The target is the tail fiber assembly protein from Desulfuromonadia, possibly a single domain of it.

Target sequence: MKAYQFNEATGLYEGEIFEDSATLPYVGGVTTVAPPEYGAGQVPVFDAAAQQWELLPVAIVRQLILGRNQ

Starting minibinder: MSKKEIIRWYENFIRYIDRNFYKSNEGLFPNLAEAEELLRLLKELLAQDDDEDQFAIIMMILKARFVERQIRRKIAAAA

Computed backbone of the complex, before any changes:
Amino acid sequence: MKAYQFNEATGLYEGEIFEDSATLPYVGGVTTVAPPEYGAGQVPVFDAAAQQWELLPVAIVRQLILGRNQ
Amino acid sequence: MSKKEIIRWYENFIRYIDRNFYKSNEGLFPNLAEAEELLRLLKELLAQDDDEDQFAIIMMILKARFVERQIRRKIAAAA
């Protein structure tokens, strides 16, 4: 089944994968919730507690990437 | 390395992966090392605070991290 990867430390979207439904609950950093379409200057970031994506501006995403090596 | 050289290396690497990665398990460790070095260089570019290409560099970082994760999954599956 189709799933979507995110970085477990930052929530940053990492791409689509196809995962077996039997193994999906055991794979970390994936969701079946599709990220929204995004425009220039926006990056999807997954909020695991809310189980939903946010679109964050470049300035915030830059800090996520360059901050803690998380 | 210059910004142009890093971007060209990224483009060549992604093209190589797109053409070859899903057809063969050859060169997994060299490809992993290349992805890791590209990520380091791209993050250094992003850290430069006057770069108007920050969105493009971020998108390159995200793609390189996706590739890195796929390589690591293949290595783990072979273990």

Every structure and outcome here is a computed prediction, with no binding measurements behind it.

## Trial 1: Position 65

What does R65->F do in the binder's third helix? It is predicted to destabilize the complex severely, so the starting design remains the incumbent. The arginine only grazes target N7 and E14, and the mutant cannot be placed reliably. Such faint contacts do not explain so large a loss.

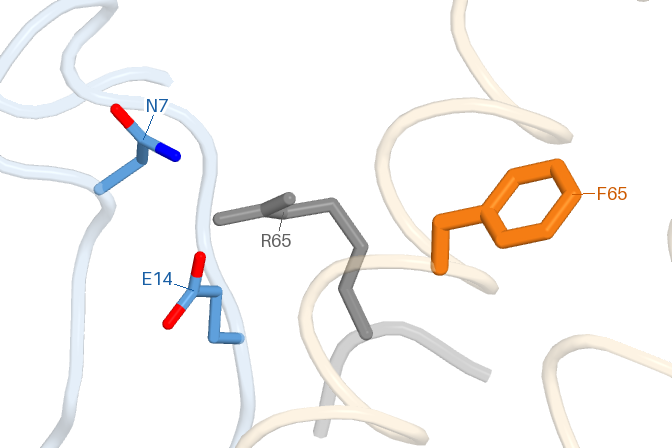
R65->F overlaid on the earlier pose, with the old side chain gray, the new one orange, and target N7 and E14 blue. Dashes in these pictures mark polar contacts in a single prediction; the text goes by what most predictions agree on, which may be fewer bonds.

## Trial 2: Three arginines

How does R65->K + R69->T + R73->F fare? Predicted affinity decreases, and the binding mode becomes uncertain. In the incumbent, binder R69 hydrogen-bonds to target Q5 and the G28 backbone and pairs with E14, while binder R73 forms a salt bridge with target E19. Removing two positive charges opposite acidic residues is a plausible cause.

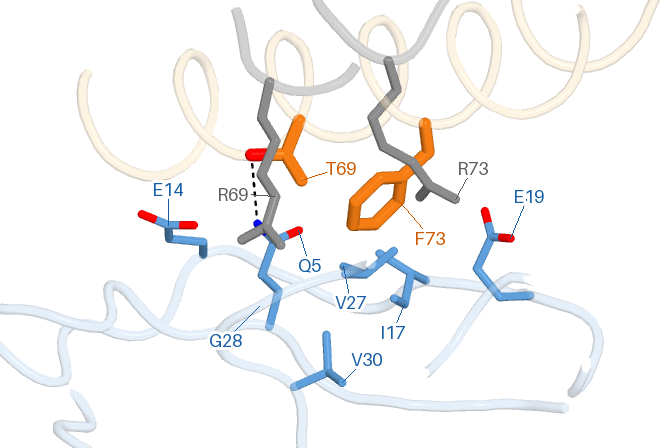
R69->T + R73->F near target Q5, E14, E19 and G28.

## Trial 3: Across two helices

What about K43->F + A47->G + R69->Y? Predicted affinity drops sharply, with no dependable model of the complex. On helix 2, binder K43 and A47 originally rest against target I65 and L66, respectively. Glycine may loosen that helix, and tyrosine cannot reproduce R69's salt bridge, but the effects cannot be separated.

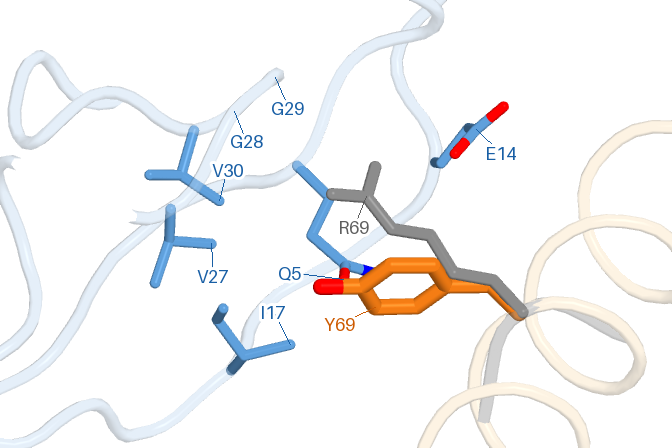
R69->Y overlaid on the earlier pose, near target Q5, E14 and G28.

## Trial 4: A smaller side chain

What happens when L62->A trims helix 3? The mutation is predicted to stabilize the complex, giving a new incumbent. Alanine still touches target L12, as leucine did. Binder I58 now reaches target V43, although binder R69 loses its hydrogen bond to target Q5. Less bulk may let the helix settle more closely.

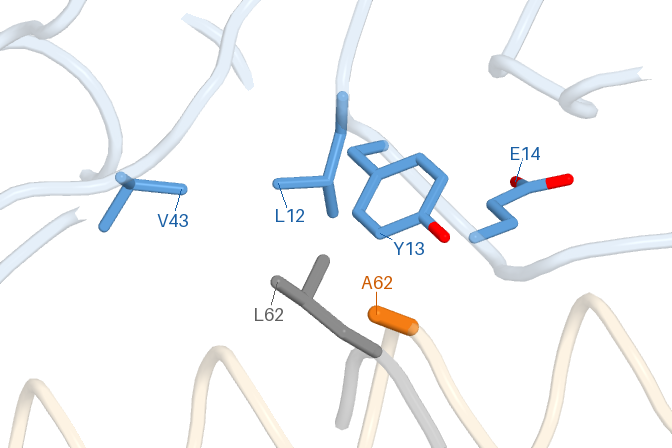
L62->A beside target L12, Y13, E14 and V43.

## Trial 5: Reversing a charge

Does E68->R suit this incumbent? It is predicted to destabilize the complex strongly and is dropped. Binder E68, on helix 3, has no lasting contact with the target, and the mutant's placement is unresolved, so the contacts offer no explanation.

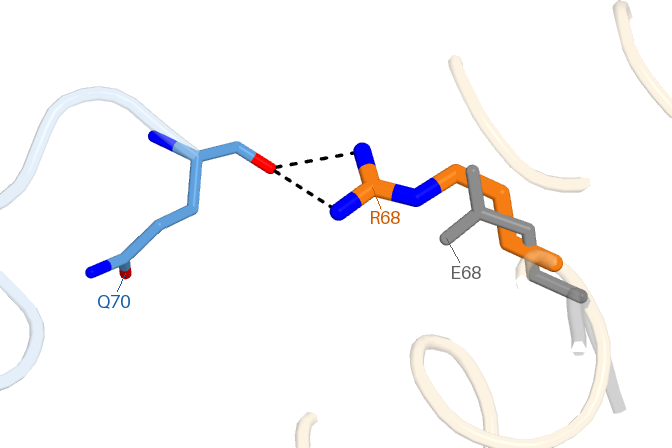
E68->R near target Q70.

## Trial 6: More hydrophobic surface

Is L46->F + R65->L + R69->L an improvement? No, predicted affinity decreases greatly, and no reliable arrangement emerges. Binder L46 normally nestles against target R62, I65 and L66, where a ring may fit poorly. The new leucines also cannot supply binder R65's salt bridge to target E14 or binder R69's hydrogen bond to target G28.

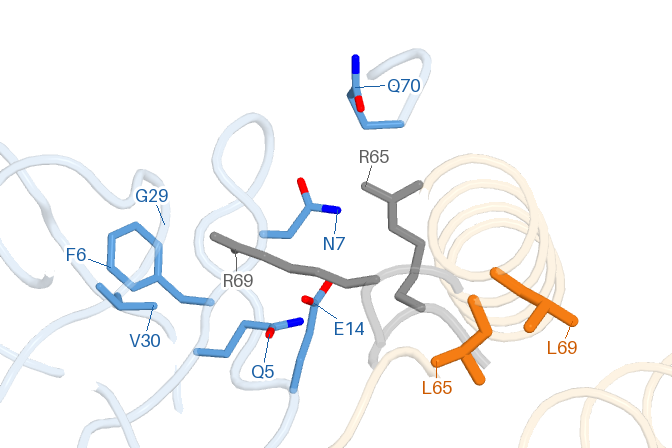
R65->L + R69->L overlaid on the earlier pose, near target Q5, N7 and E14.

## Trial 7: Phenylalanine alongside A62

How does R65->F behave with binder A62 in place? Again it is predicted to destabilize the complex severely. The incumbent's arginine now makes a salt bridge with target E14, which phenylalanine cannot do. That may contribute, though the mutant's position is too uncertain to tell.

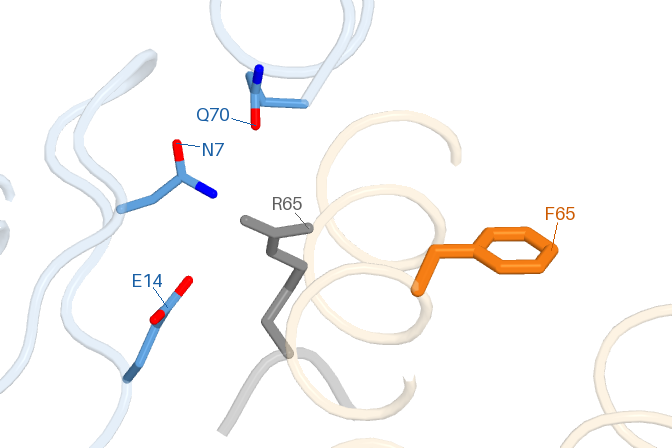
R65->F overlaid on the earlier pose, near target N7, E14 and Q70.

## Trial 8: Positions 39 and 65

What if the change is L39->I + R65->F? Predicted affinity is essentially unchanged, and the incumbent stays. Binder F65 lies against target E14 without the salt bridge. Neither side chain at position 39, in helix 2, steadily touches the target, so comparison with trial 7 suggests that I39 compensates indirectly here.

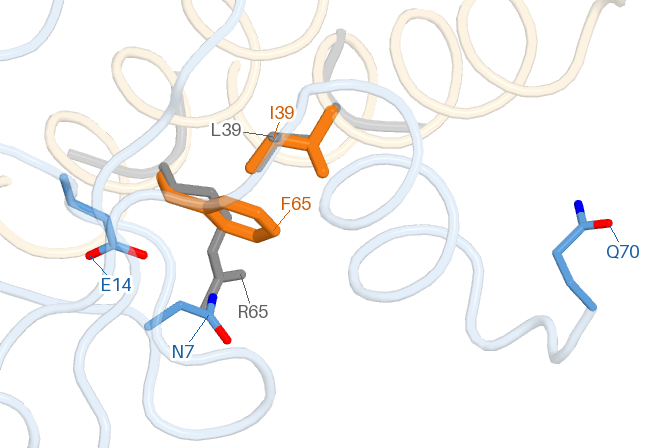
L39->I + R65->F, with target N7, E14 and Q70.

## Trial 9: Two mutations in helix 2

What comes of L39->I + Q48->E? Predicted affinity increases substantially, and both mutations join the incumbent. Binder I39 still has no steady target contact, while E48 brushes target R62, perhaps offering a charge attraction that glutamine lacked. Elsewhere, binder K43 gains a hydrogen bond to target N69, and binder A62 and R65 reach target E14 and Q70, respectively. Neither mutation can take sole credit.

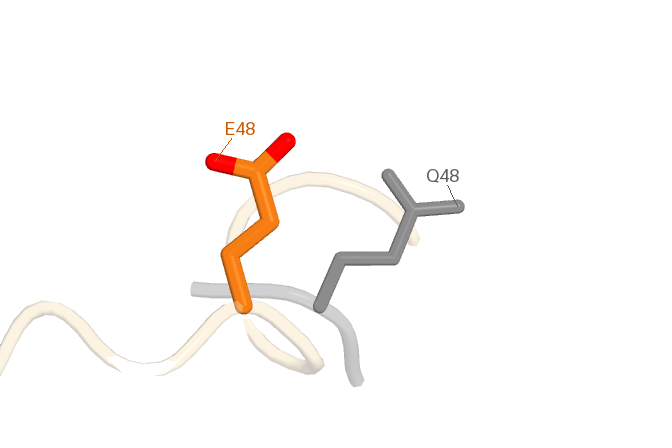
Q48->E, with no target residue close enough to draw.

## Trial 10: Phenylalanine with I39 and E48

Does the updated incumbent accept R65->F? No, predicted affinity falls steeply. The ring keeps contact with target E14 but gives up the arginine's hydrogen bond to the target Q70 backbone. Binder K43 also loses its bond to target N69 and its contact with Q70, suggesting a looser hold on the target's C-terminal end.

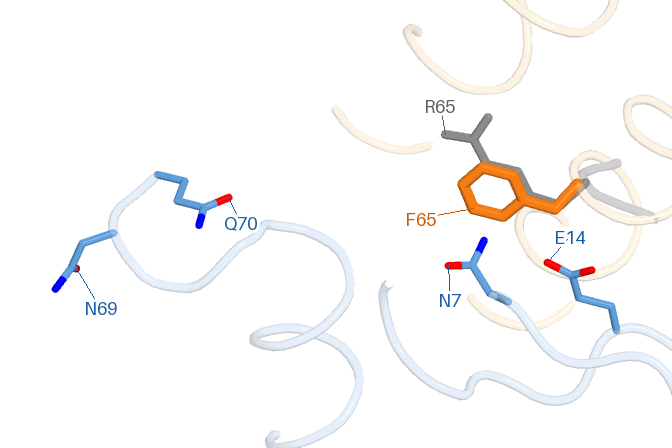
R65->F beside target N7, E14, N69 and Q70.

## Trial 11: A larger ring and an acid

How does helix 3 respond to F55->W + Q70->E? The pair is predicted to destabilize the complex. Tryptophan gains a hydrogen bond to the target Q42 backbone but loses phenylalanine's contacts with target Y38, G39 and V43. Binder Q70 had hydrogen-bonded to target Q5, whereas the glutamate merely skims target I17. Either exchange could be responsible.

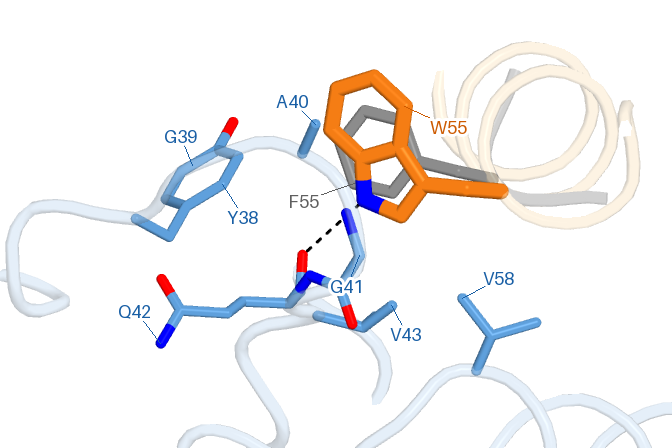
F55->W among target Y38, A40, Q42, V43 and V58.

## Trial 12: Trading lysine and arginine

Does the charge-preserving swap K43->R + R73->K matter? Yes, predicted affinity decreases. Binder K73 retains the salt bridge to target E19. Binder R43 hydrogen-bonds to the target I65 backbone, replacing lysine's bonds to target N69, and binder A62 loses touch with target E14. Side-chain shape apparently matters along with charge.

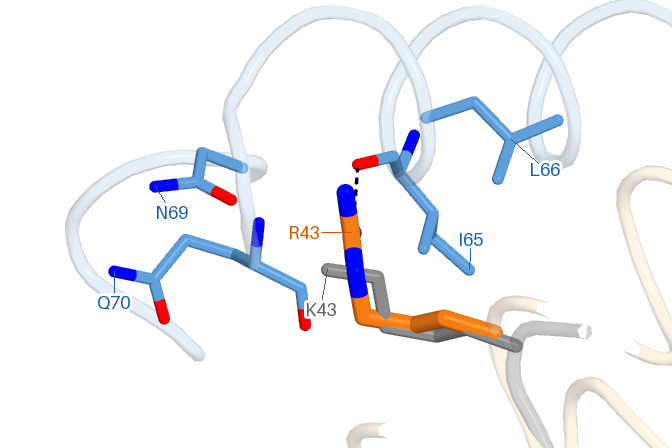
K43->R near target I65, L66, N69 and Q70.

## Trial 13: The middle of helix 3

What follows from M59->Q + A62->L? The result is a large decrease in predicted affinity. Binder M59 had leaned on target Y38, while glutamine only just reaches target V43. The restored leucine touches target L12 but not E14, and binder F55 loses target Y38 and V43. This fits trial 4's preference for alanine, though the polar glutamine may share the blame.

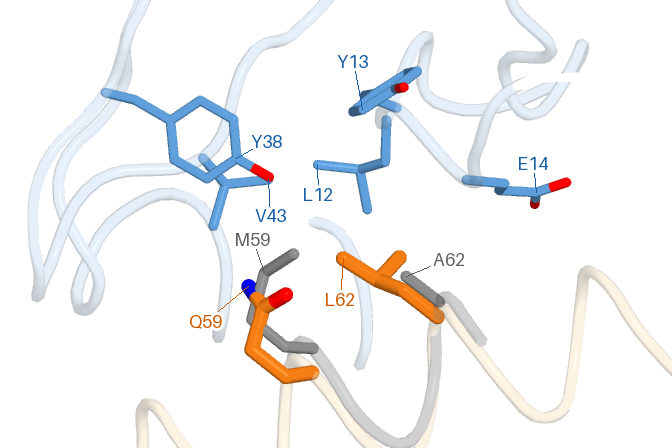
M59->Q + A62->L near target L12, E14, Y38 and V43.

## Trial 14: A hydroxyl and an amine

Can the binder accommodate F55->Y + I58->K? These mutations are predicted to destabilize the complex greatly, leaving no trustworthy pose. Binder I58 sits among target L12, V43, V58, V61, R62 and I65, and binder F55 shares part of that patch. Lysine probably pays for burying a charge among hydrophobic groups and beside an arginine; tyrosine's own effect is unknown.

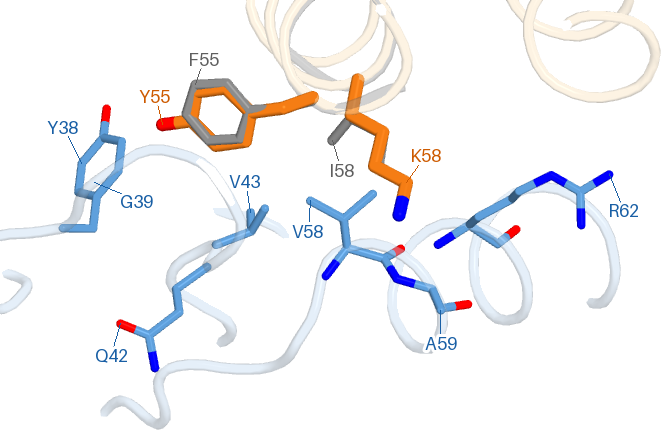
F55->Y + I58->K overlaid on the earlier pose, near target Y38, V43, V58 and R62.

## Trial 15: Positions 51 and 65

Where does D51->E + R65->F lead? Predicted affinity decreases sharply. Neither acid at binder position 51, early in helix 3, steadily engages the target. Binder F65 meets target L12 and E14, but the arginine's bond to target Q70 is gone. As in trial 10, binder K43 loses its interactions with target N69 and Q70.

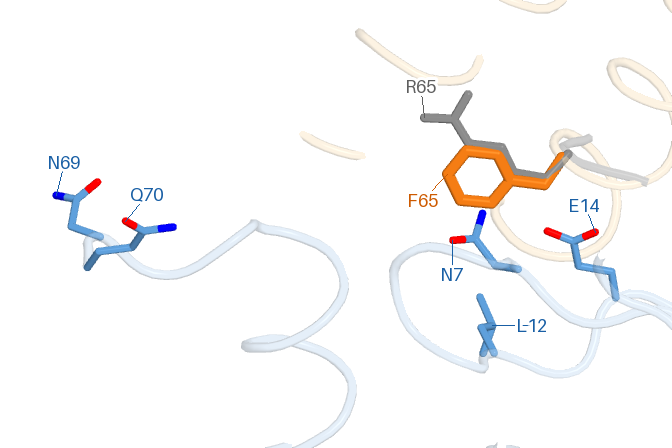
R65->F among target L12, E14, N69 and Q70.

## Trial 16: An aspartate and a leucine

What is the effect of K43->D + F66->L? The pair is predicted to destabilize the complex severely. Binder D43 still hydrogen-bonds to target N69 but lacks lysine's contacts with target I65 and Q70. Leucine covers target Q5, E14 and G15, missing the E16 and I17 contacts of binder F66. Both replacements may simply have too little reach.

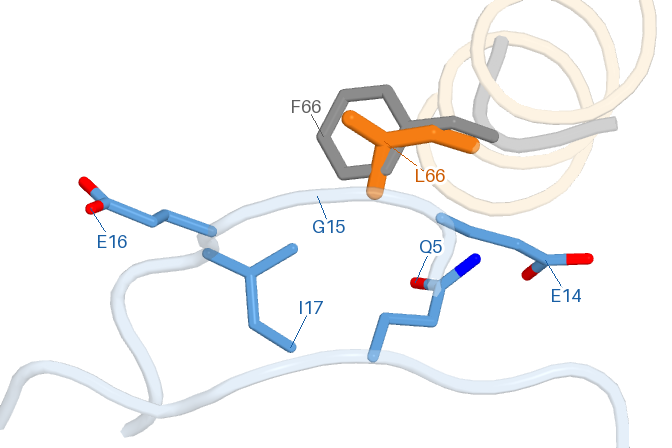
F66->L beside target Q5, E14, G15, E16 and I17.

## Trial 17: A loop and helix 3

How does D49->A + R65->F + E68->R compare? Predicted affinity increases, making this the incumbent. Binder loop position 49 has no steady target contact before or after. Binder F65 lies against target L12, E14 and Q70, while R68, at a previously unengaged position, supplies the hydrogen bond to the target Q70 backbone that R65 had made. Binder K43 shifts its hydrogen bond from target N69 to Q70.

The new arginine may free position 65 for hydrophobic packing, although none of the three mutations is tested separately with the other two in place.

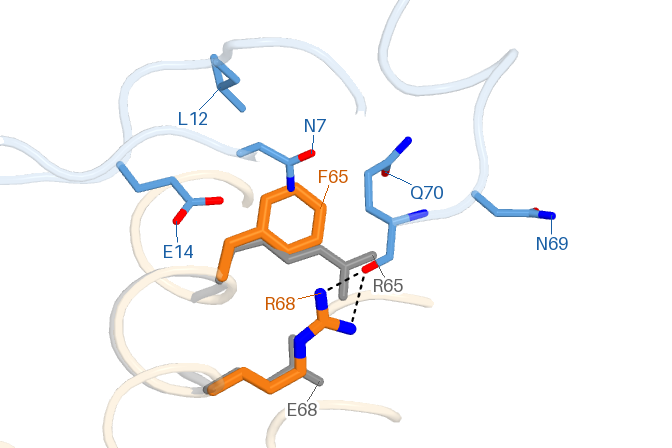
R65->F + E68->R near target L12, E14, N69 and Q70.

## What this target wants

The best design comes from trial 17 and carries L39->I + Q48->E + D49->A + L62->A + R65->F + E68->R. Its predicted affinity is far higher than the starting design's, and its interface is modelled with confidence.

Final sequence: MSKKEIIRWYENFIRYIDRNFYKSNEGLFPNLAEAEELIRLLKELLAEADDEDQFAIIMMIAKAFFVRRQIRRKIAAAA

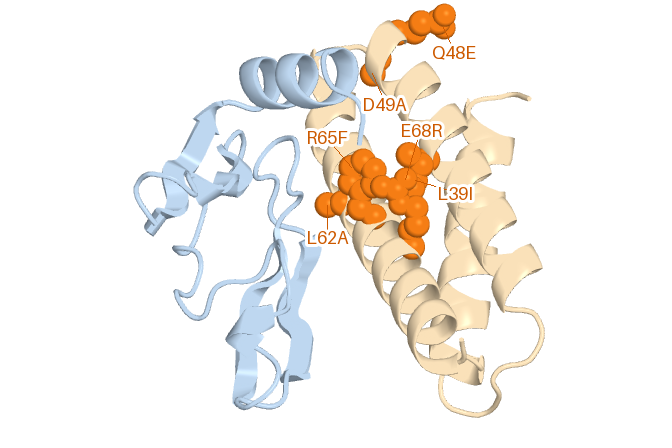
The final complex, with the target pale blue, the binder pale orange, and side chains that differ from the start as orange spheres.

The predictions favor a hydrophobic center. Binder L46 and A47 meet the target helix around R62 and L66, with their backbones hydrogen-bonding to R62. Binder F55, I58 and M59 gather around target V43, a small alanine at 62 faces target L12, and aromatic F66 spans target E14 to I17.

Around that center, they favor long, positive side chains: binder K43 and R68 bonding to target Q70, binder R69 to the target G28 backbone, and binder R73 to target E19. Binder I39 and E48 are favored as a pair despite little direct contact. Position 65 suits arginine, or phenylalanine when accompanied by A49 and R68.

The predictions argue against making R65->F or E68->R alone, and against leucine at 62. With less certainty, because these changes came in combinations, they also disfavor polar side chains at binder 58 and 59, larger rings at 55, and replacing K43, F66 or R69.